The target, a Rieske domain-containing protein from Pseudomonas (possibly a single domain of it): MTFHAVASLDQLDEHRPLRVQAGTEDIVLVRQGERVRAYQANCPHEGAPLEQGAVCGGLLICPWHKAAFAVDEGAVCEPPALAGLRRHAVQVRDGQVWGDEQALPEAKDHSLTVDAHL

The starting binder, a nanobody: QVQLVESGGGLVQAGGSLRLSCAASGYIDSIFYMGWYRQAPGKERELVAGIFIESGGTYYADSVKGRFTISRDNAKNTVYLQMNSLKPEDTAVYYCAALDDDNIYSLYWGQGTQVTVSS

In silico complex, binder last:
């Protein structure tokens, strides 16, 4: 685990993901009230920069094709994205946000797999 | 302007069922998402279930998976929440919400309907 100070808490708007850098890794921060979560910075579908999207109604909405991911887990809610978001550990210490450069290990894959009828 | 009207709330014993309805009216052509949210006293409003209009894709919070089902009647622009195996922890005001493609930063909200689950 390699935590970096990446933002102050008052930089986080509840409706806009914030792109920050944890060491060499780009992540986006999503705030819901007093909770902060971190995810991979680019949408898994076509690599859209997620900081250009929106956080609304518990959803992280991709700017290009409105793929949607649940903020609690990064799980896919709406195609065209076929995989969930990788998550990073976050700590809030005295109004500072610390993000782990290394993604959290997944006990279970949160991606959606579309069955092909080929 | 979009108007959302919830109905179907009430008092039910634990283990019972309720069906909530949300009728959408007004300028609804660009609504792409509708969802159910709930707020218990002293808690923040939380997403319970959502449905995406174009794909029919659905989302459920872990706390309600297997018990609640969101569905939609396209002809009536109405979204439903079937709530089965209700628990006292499900007691809250339930709100219908919608997202408009023209403004993805703000939800339209209904006025809410009370659901009370007694033990």
């Amino acid at each position: 685990m390699t935590f970096h100070a990446v933002a102050s808490l008052d930089q986080l708007d509840e409706h806009r993901p914030l792109r920050v850098q944890a060491g060499t890794e780009d992540i986006v921060l999503v705030r819901q009230g007093e909770r902060v979560r971190a995810y991979q910075a680019n949408c898994p579908h076509e690599g859209a920069p997620l900081e250009q999207g929106a956080v609304c109604g518990g959803l992280l909405i991709c700017p290009w094709h409105k793929a949607a991911f649940a903020v609690d887990e990064g799980a896919v809610c709406e195609p065209p994205a076929l995989a969930g978001l990788r998550r990073h550990a976050v700590q809030v210490r005295d109004g500072q946000v610390w993000g782990d450069e290394q993604a959290l290990p997944e006990a279970k894959d949160h991606s959606l797999t579309v069955d092909a009828h080929l | 302007q979009v108007q959302l009207v919830e109905s179907g709330g009430g008092l039910v014993q634990a283990g019972g069922s309720l069906r909530l309805s949300c009728a959408a009216s007004g300028y609804i052509d660009s609504i792409f998402y509708m969802g159910w949210y709930r707020q218990a006293p002293g808690k923040e409003r939380e997403l319970v279930a959502g449905i995406f209009i174009e794909s029919g894709g659905t989302y459920y919070a872990d706390s309600v998976k297997g018990r609640f089902t969101i569905s939609r009647d396209n002809a009536k622009n109405t979204v439903y929440l079937q709530m089965n195996s209700l628990k006292p922890e499900d007691t809250a005001v339930y709100y219908c919400a919608a997202l408009d493609d023209d403004n993805i930063y703000s939800l339209y909200w209904g006025q809410g309907t009370q659901v009370t689950v007694s033990s």

The site combines target strands bearing Ala54, Cys56, Leu59, Ile61 and Lys66 with loops bearing Arg16, Cys77 and Glu78. Residues are numbered sequentially along each chain, not by an antibody scheme. All structures and binding outcomes here are computed, not measured. Each variant is made from, and compared with, the best design so far, called the template.

I104F enlarges a CDR3 residue that rests against target Ala54 and Ile61. This variant is predicted to bind about as tightly as the template, which stays. Phe104 finds no steady partner and the pose shifts: binder Tyr105 loses target Arg16, while binder Tyr59 gains a hydrogen bond to target Glu73, perhaps compensating.

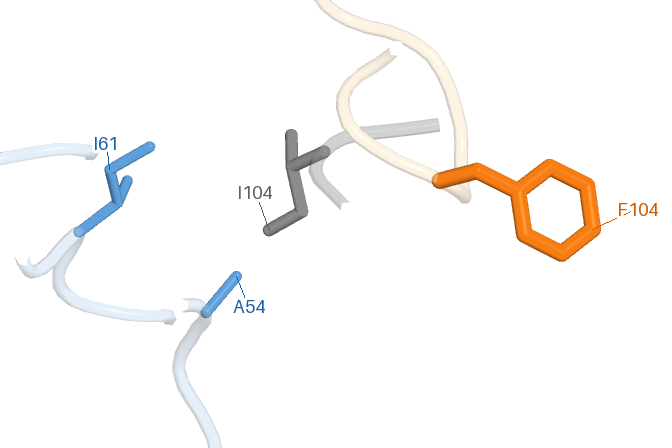
I104F beside target Ala54 and Ile61, with the old side chain gray, the new one orange and target residues blue. In every panel, a dashed line is a polar contact in that particular model; a bond that most other predictions lack is treated as absent in the text.

G57D adds an acid in CDR2, where the binder's glycine grazes target Cys77 and Glu78. For predicted binding, the substitution is neutral and is not kept. Asp57 meets target Pro79, a gain that repulsion from nearby Glu78 may cancel.

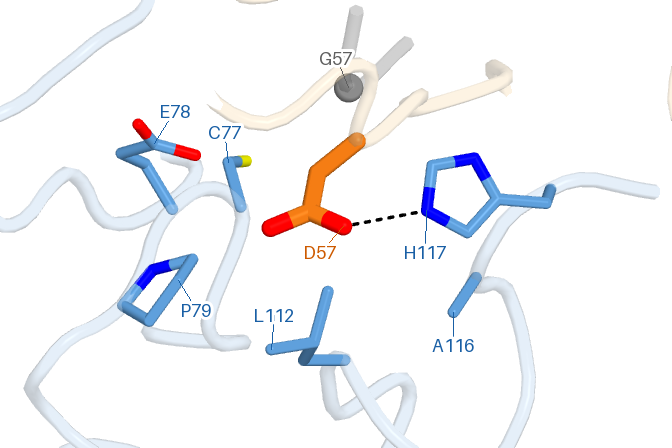
G57D near target Cys77, Glu78 and Pro79.

L99R replaces a CDR3 leucine lying against target Cys56. The modelled complex binds far less tightly than the template, so leucine stays. No reliable pose emerges, but a plausible cause is the cost of burying a charge at a nonpolar contact.

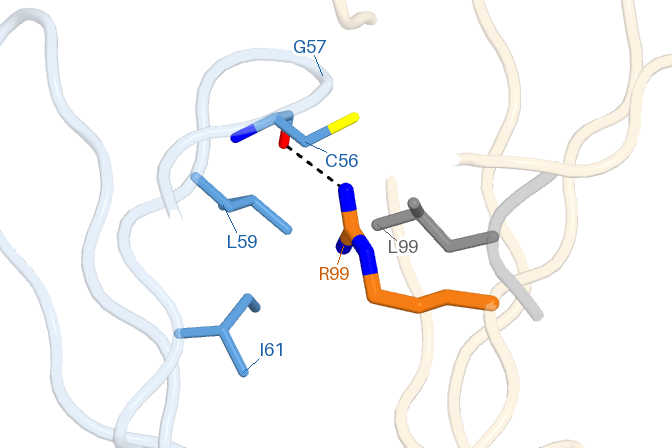
L99R with target Cys56, Leu59 and Ile61.

S55Y changes a CDR2 serine that hydrogen-bonds to target Glu78. It would seem to leave predicted affinity higher, and it enters the template. Tyr55 lies along target Glu78 and Pro79, and both it and binder Gly57 make backbone hydrogen bonds to Glu78. Binder Tyr105 also reaches target His15. The ring probably helps by covering loop surface that serine cannot.

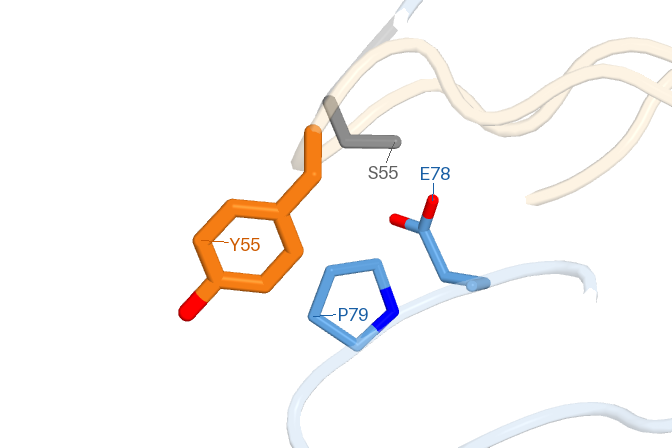
S55Y beside target Glu78 and Pro79.

T58L alters a CDR2 threonine that only brushes target Cys77 and Thr113. The variant is predicted to bind more tightly and becomes the template. Leu58 contacts target Thr113, Val114 and Asp115, with a hydrogen bond between its backbone and that of Thr113. The larger nonpolar side chain may help hold the two backbones together.

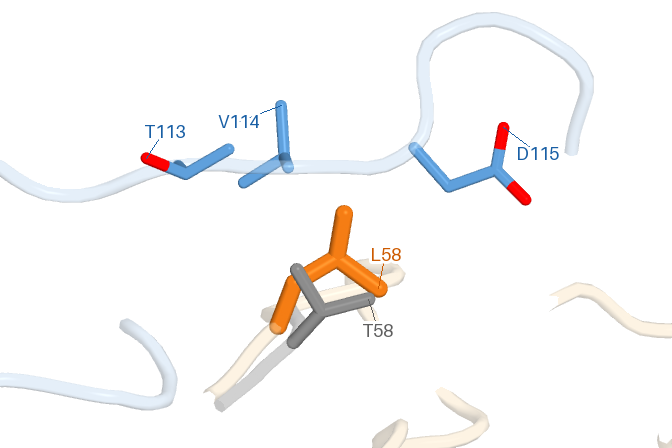
T58L with target Thr113, Val114 and Asp115.

F32M/L58P/D101R/I104L spans all three CDRs. In the template, Phe32 touches target Ile61 and Lys66, Leu58 holds the target's Thr113 loop, Asp101 forms a salt bridge with Lys66, and Ile104 meets target Ala54. For predicted binding, the set is strongly detrimental and is discarded. Leu104 reaches Ile61 and Lys66, but Met32 and Arg101 hardly engage Lys66. Pro58 loses its hold, and neighboring backbone bonds to target Glu78 and Asp115 vanish. Proline's lack of an amide hydrogen and the charge reversal beside a lysine are both suspects, though neither is isolated.

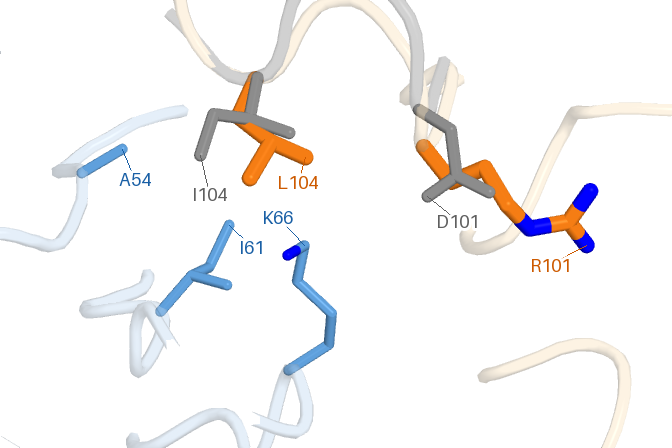
I104L and D101R near target Ala54, Ile61 and Lys66.

G57R replaces the binder glycine whose backbone now bonds to target Glu78. The computed complex binds far less tightly, so glycine remains. Arg57 touches target Pro79 and Val114, but the backbone bonds from binder positions 55 and 57 to Glu78 are lost. Since aspartate is tolerated in the starting design, the problem may be arginine's bulk in a loop that now fits more closely.

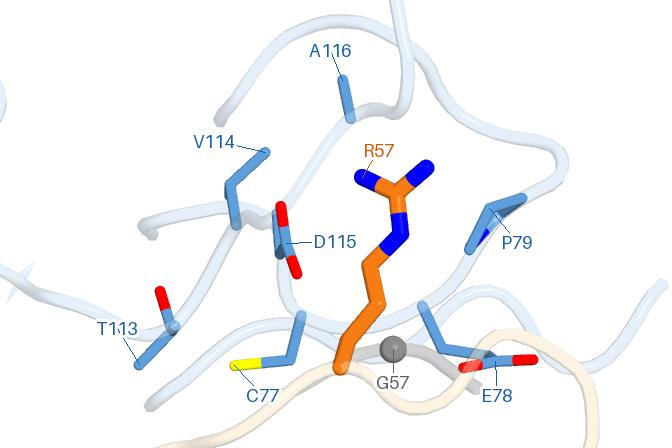
G57R among target Glu78, Pro79 and Val114.

Y55H/L58I/Y59D/Y105H changes binder Leu58, on the target's Thr113 loop, and three tyrosines: Tyr55 on target Glu78 and Pro79, Tyr59 on target Ala70 and Cys77, and Tyr105 on target His15, Arg16 and Ala54. The set appears to leave predicted affinity far lower and is dropped. Without a dependable pose, contacts cannot explain this, though giving up three large rings together may remove too much packing.

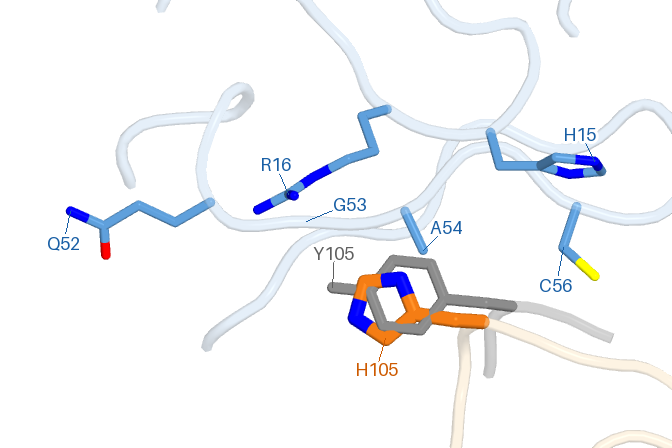
Y105H near target His15, Arg16 and Ala54.

L58I/L99I/I104L/Y105R exchanges three aliphatic binder residues for their isomers: Leu58 on the target's Thr113 loop, Leu99 on target Cys56 and Ile104 on target Ala54. It also replaces Tyr105, which hydrogen-bonds to target His15 and Arg16. This variant is expected to bind more tightly, and all four substitutions enter the template. Ile58 keeps the Thr113 backbone bond, Ile99 keeps Cys56, and Leu104 reaches target Ile61 and Lys66. Arg105 bonds to the backbones of target His15 and Gly53, despite the like charge of Arg16 nearby. Those bonds and the repacking may both contribute, but their effects cannot be separated.

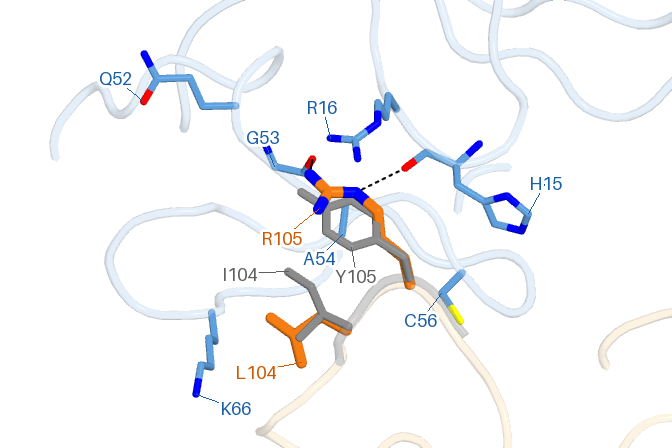
Y105R and I104L with target His15, Arg16, Gly53, Ala54 and Lys66.

E54V removes a CDR2 acid that skims target Glu78. For modelled binding, it is neutral, and the template stands. Valine makes equally little contact, suggesting that this position is too peripheral for its charge to matter much.

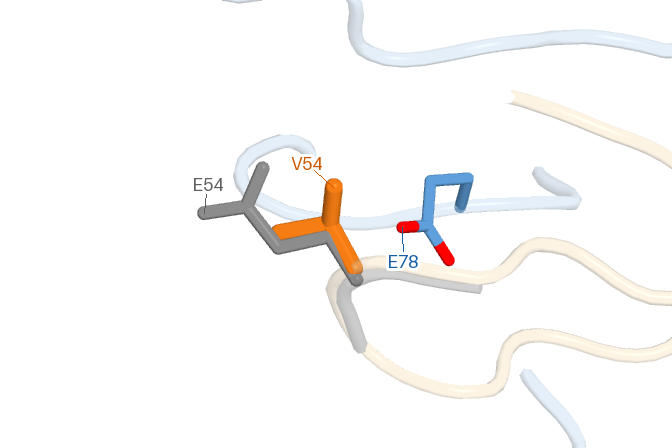
E54V beside target Glu78.

Y55S/I58T/L104I/L107M restores three starting residues at the contacts with target Pro79, Thr113 and Ile61, and replaces Leu107, which lies against target Cys56 and Gly57. The complex is predicted to bind far less tightly, and the set is rejected. Ile104 and Met107 retain their positions' partners, and Ser55 bonds to target Glu78. However, Thr58 disengages, and CDR2 loses target Pro79 and its backbone bonds to Glu78, Thr113 and Asp115. That makes CDR2 the likelier source of the loss.

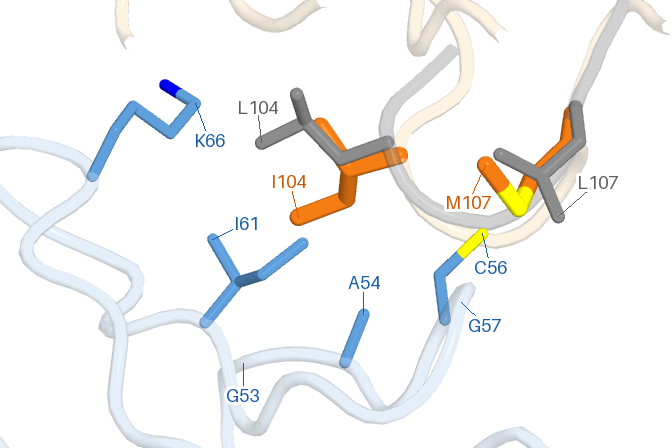
L104I and L107M with target Ala54, Cys56, Gly57, Ile61 and Lys66.

L104S puts a small polar residue where leucine contacts target Ile61 and Lys66. It would seem to leave computed affinity far lower, so leucine stays. Ser104 has no stable partner, binder Phe32 loses Lys66, and binder Arg105 loses target His15. Recall that Phe104 also lacks contacts, yet is tolerated in the starting design. Hydrophobic bulk here may therefore support neighboring binder residues as well as touch the target.

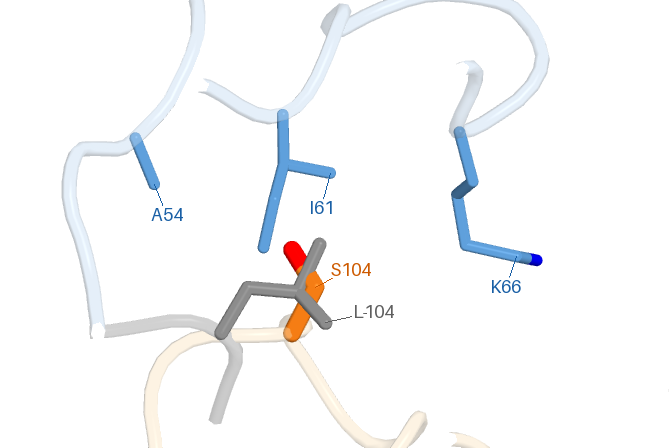
L104S near target Ala54, Ile61 and Lys66.

L107E introduces an acid where the CDR3 leucine covers target Cys56 and Gly57. The variant is predicted to bind less tightly and is set aside. Glu107 keeps both contacts and adds a hydrogen bond to the backbone of target Gly57. That bond probably fails to repay the cost of stripping water from a carboxylate.

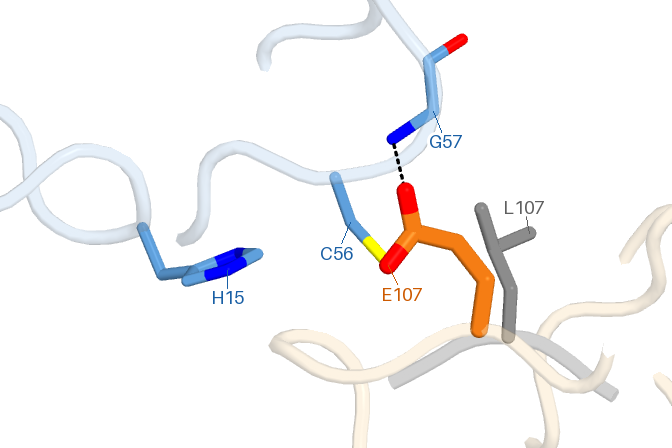
L107E beside target His15, Cys56 and Gly57.

Y33F/E54Y/L104Y/R105E changes Tyr33 on target Leu59, Glu54 at the edge of target Glu78, Leu104 on target Ile61 and Lys66, and Arg105, bonded to target His15 and Gly53. For predicted binding, the combination is highly detrimental and is not kept. Phe33 and Tyr54 behave much like their predecessors, and Tyr104 touches target Ala54 and Ile61 and bonds to Lys66. Glu105 has only a backbone bond to His15. Its lost contacts are a plausible cause, and it forms no salt bridge with target Arg16 despite the opposite charge.

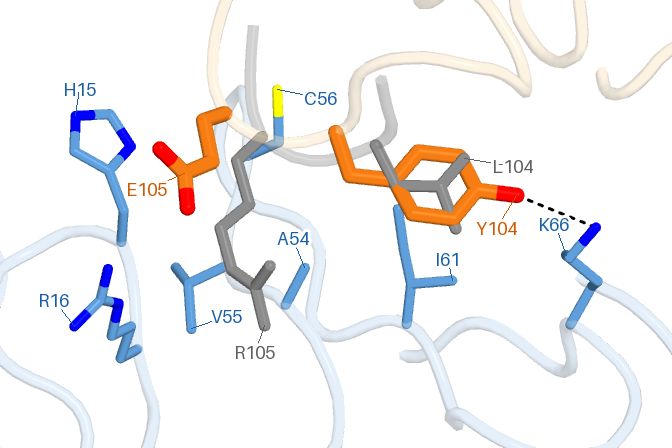
R105E and L104Y with target His15, Arg16, Ala54, Ile61 and Lys66.

D101N neutralizes the CDR3 aspartate paired with target Lys66. The modelled complex binds about as tightly as the template, which is retained. Asn101 hydrogen-bonds to the same lysine, so a neutral polar partner apparently suffices.

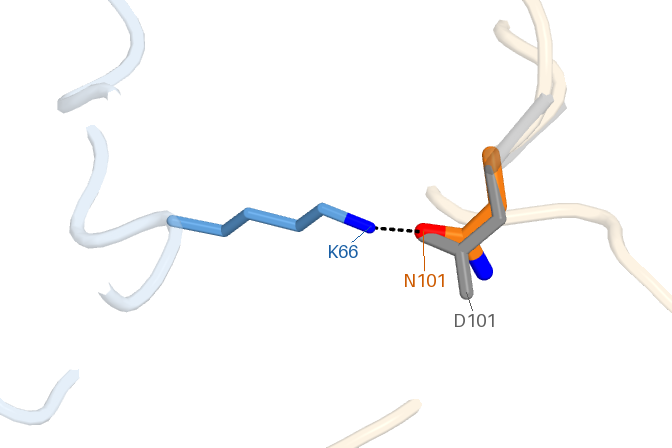
D101N beside target Lys66.

I51L moves the branch in a CDR2 side chain that rests on target Asp115. It appears to leave predicted affinity where it was and is not adopted. Leu51 only grazes target Asp115 and Leu118, while binder Asp62 gains a salt bridge with target Lys108, possibly balancing the loss.

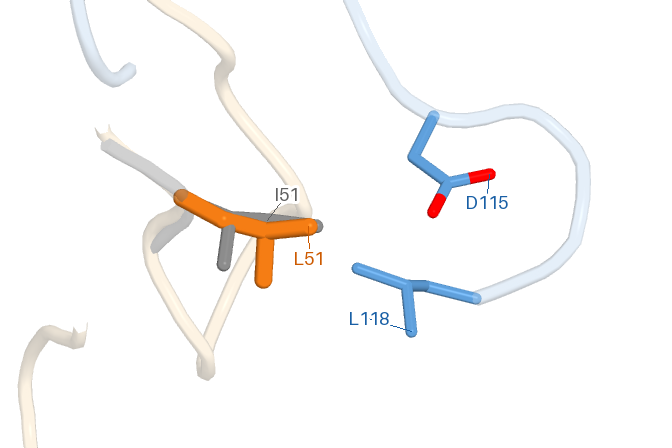
I51L near target Asp115 and Leu118.

The best design overall is S55Y/T58I/L99I/I104L/Y105R, predicted to bind far more tightly than the starting nanobody, with a confidently modelled interface.

Its sequence: QVQLVESGGGLVQAGGSLRLSCAASGYIDSIFYMGWYRQAPGKERELVAGIFIEYGGIYYADSVKGRFTISRDNAKNTVYLQMNSLKPEDTAVYYCAAIDDDNLRSLYWGQGTQVTVSS

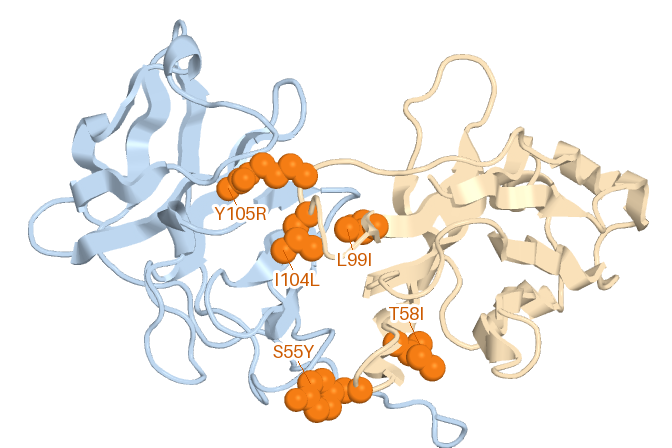
The final complex, with the target pale blue, the binder pale orange and side chains that differ from the start as orange spheres.

Against this target, the predictions favor a CDR2 that combines packing with backbone hydrogen bonds: tyrosine at 55 over target Glu78 and Pro79, glycine at 57, and leucine or isoleucine at 58 along the target's Thr113 loop. In CDR3, they favor aliphatic residues at 99 and 107 around target Cys56, hydrophobic bulk at 104 near target Ile61, and a hydrogen-bond acceptor at 101 for target Lys66. Position 105 suits arginine or tyrosine, which can both pack and hydrogen-bond near target His15. The binder's aromatic Phe32, Tyr33, Tyr37, Phe52 and Tyr59 complete the interface, though none is tested alone. The predictions disfavor arginine at 57 or 99, glutamate at 107, serine at 104, and combinations that break CDR2's backbone bonds to the target.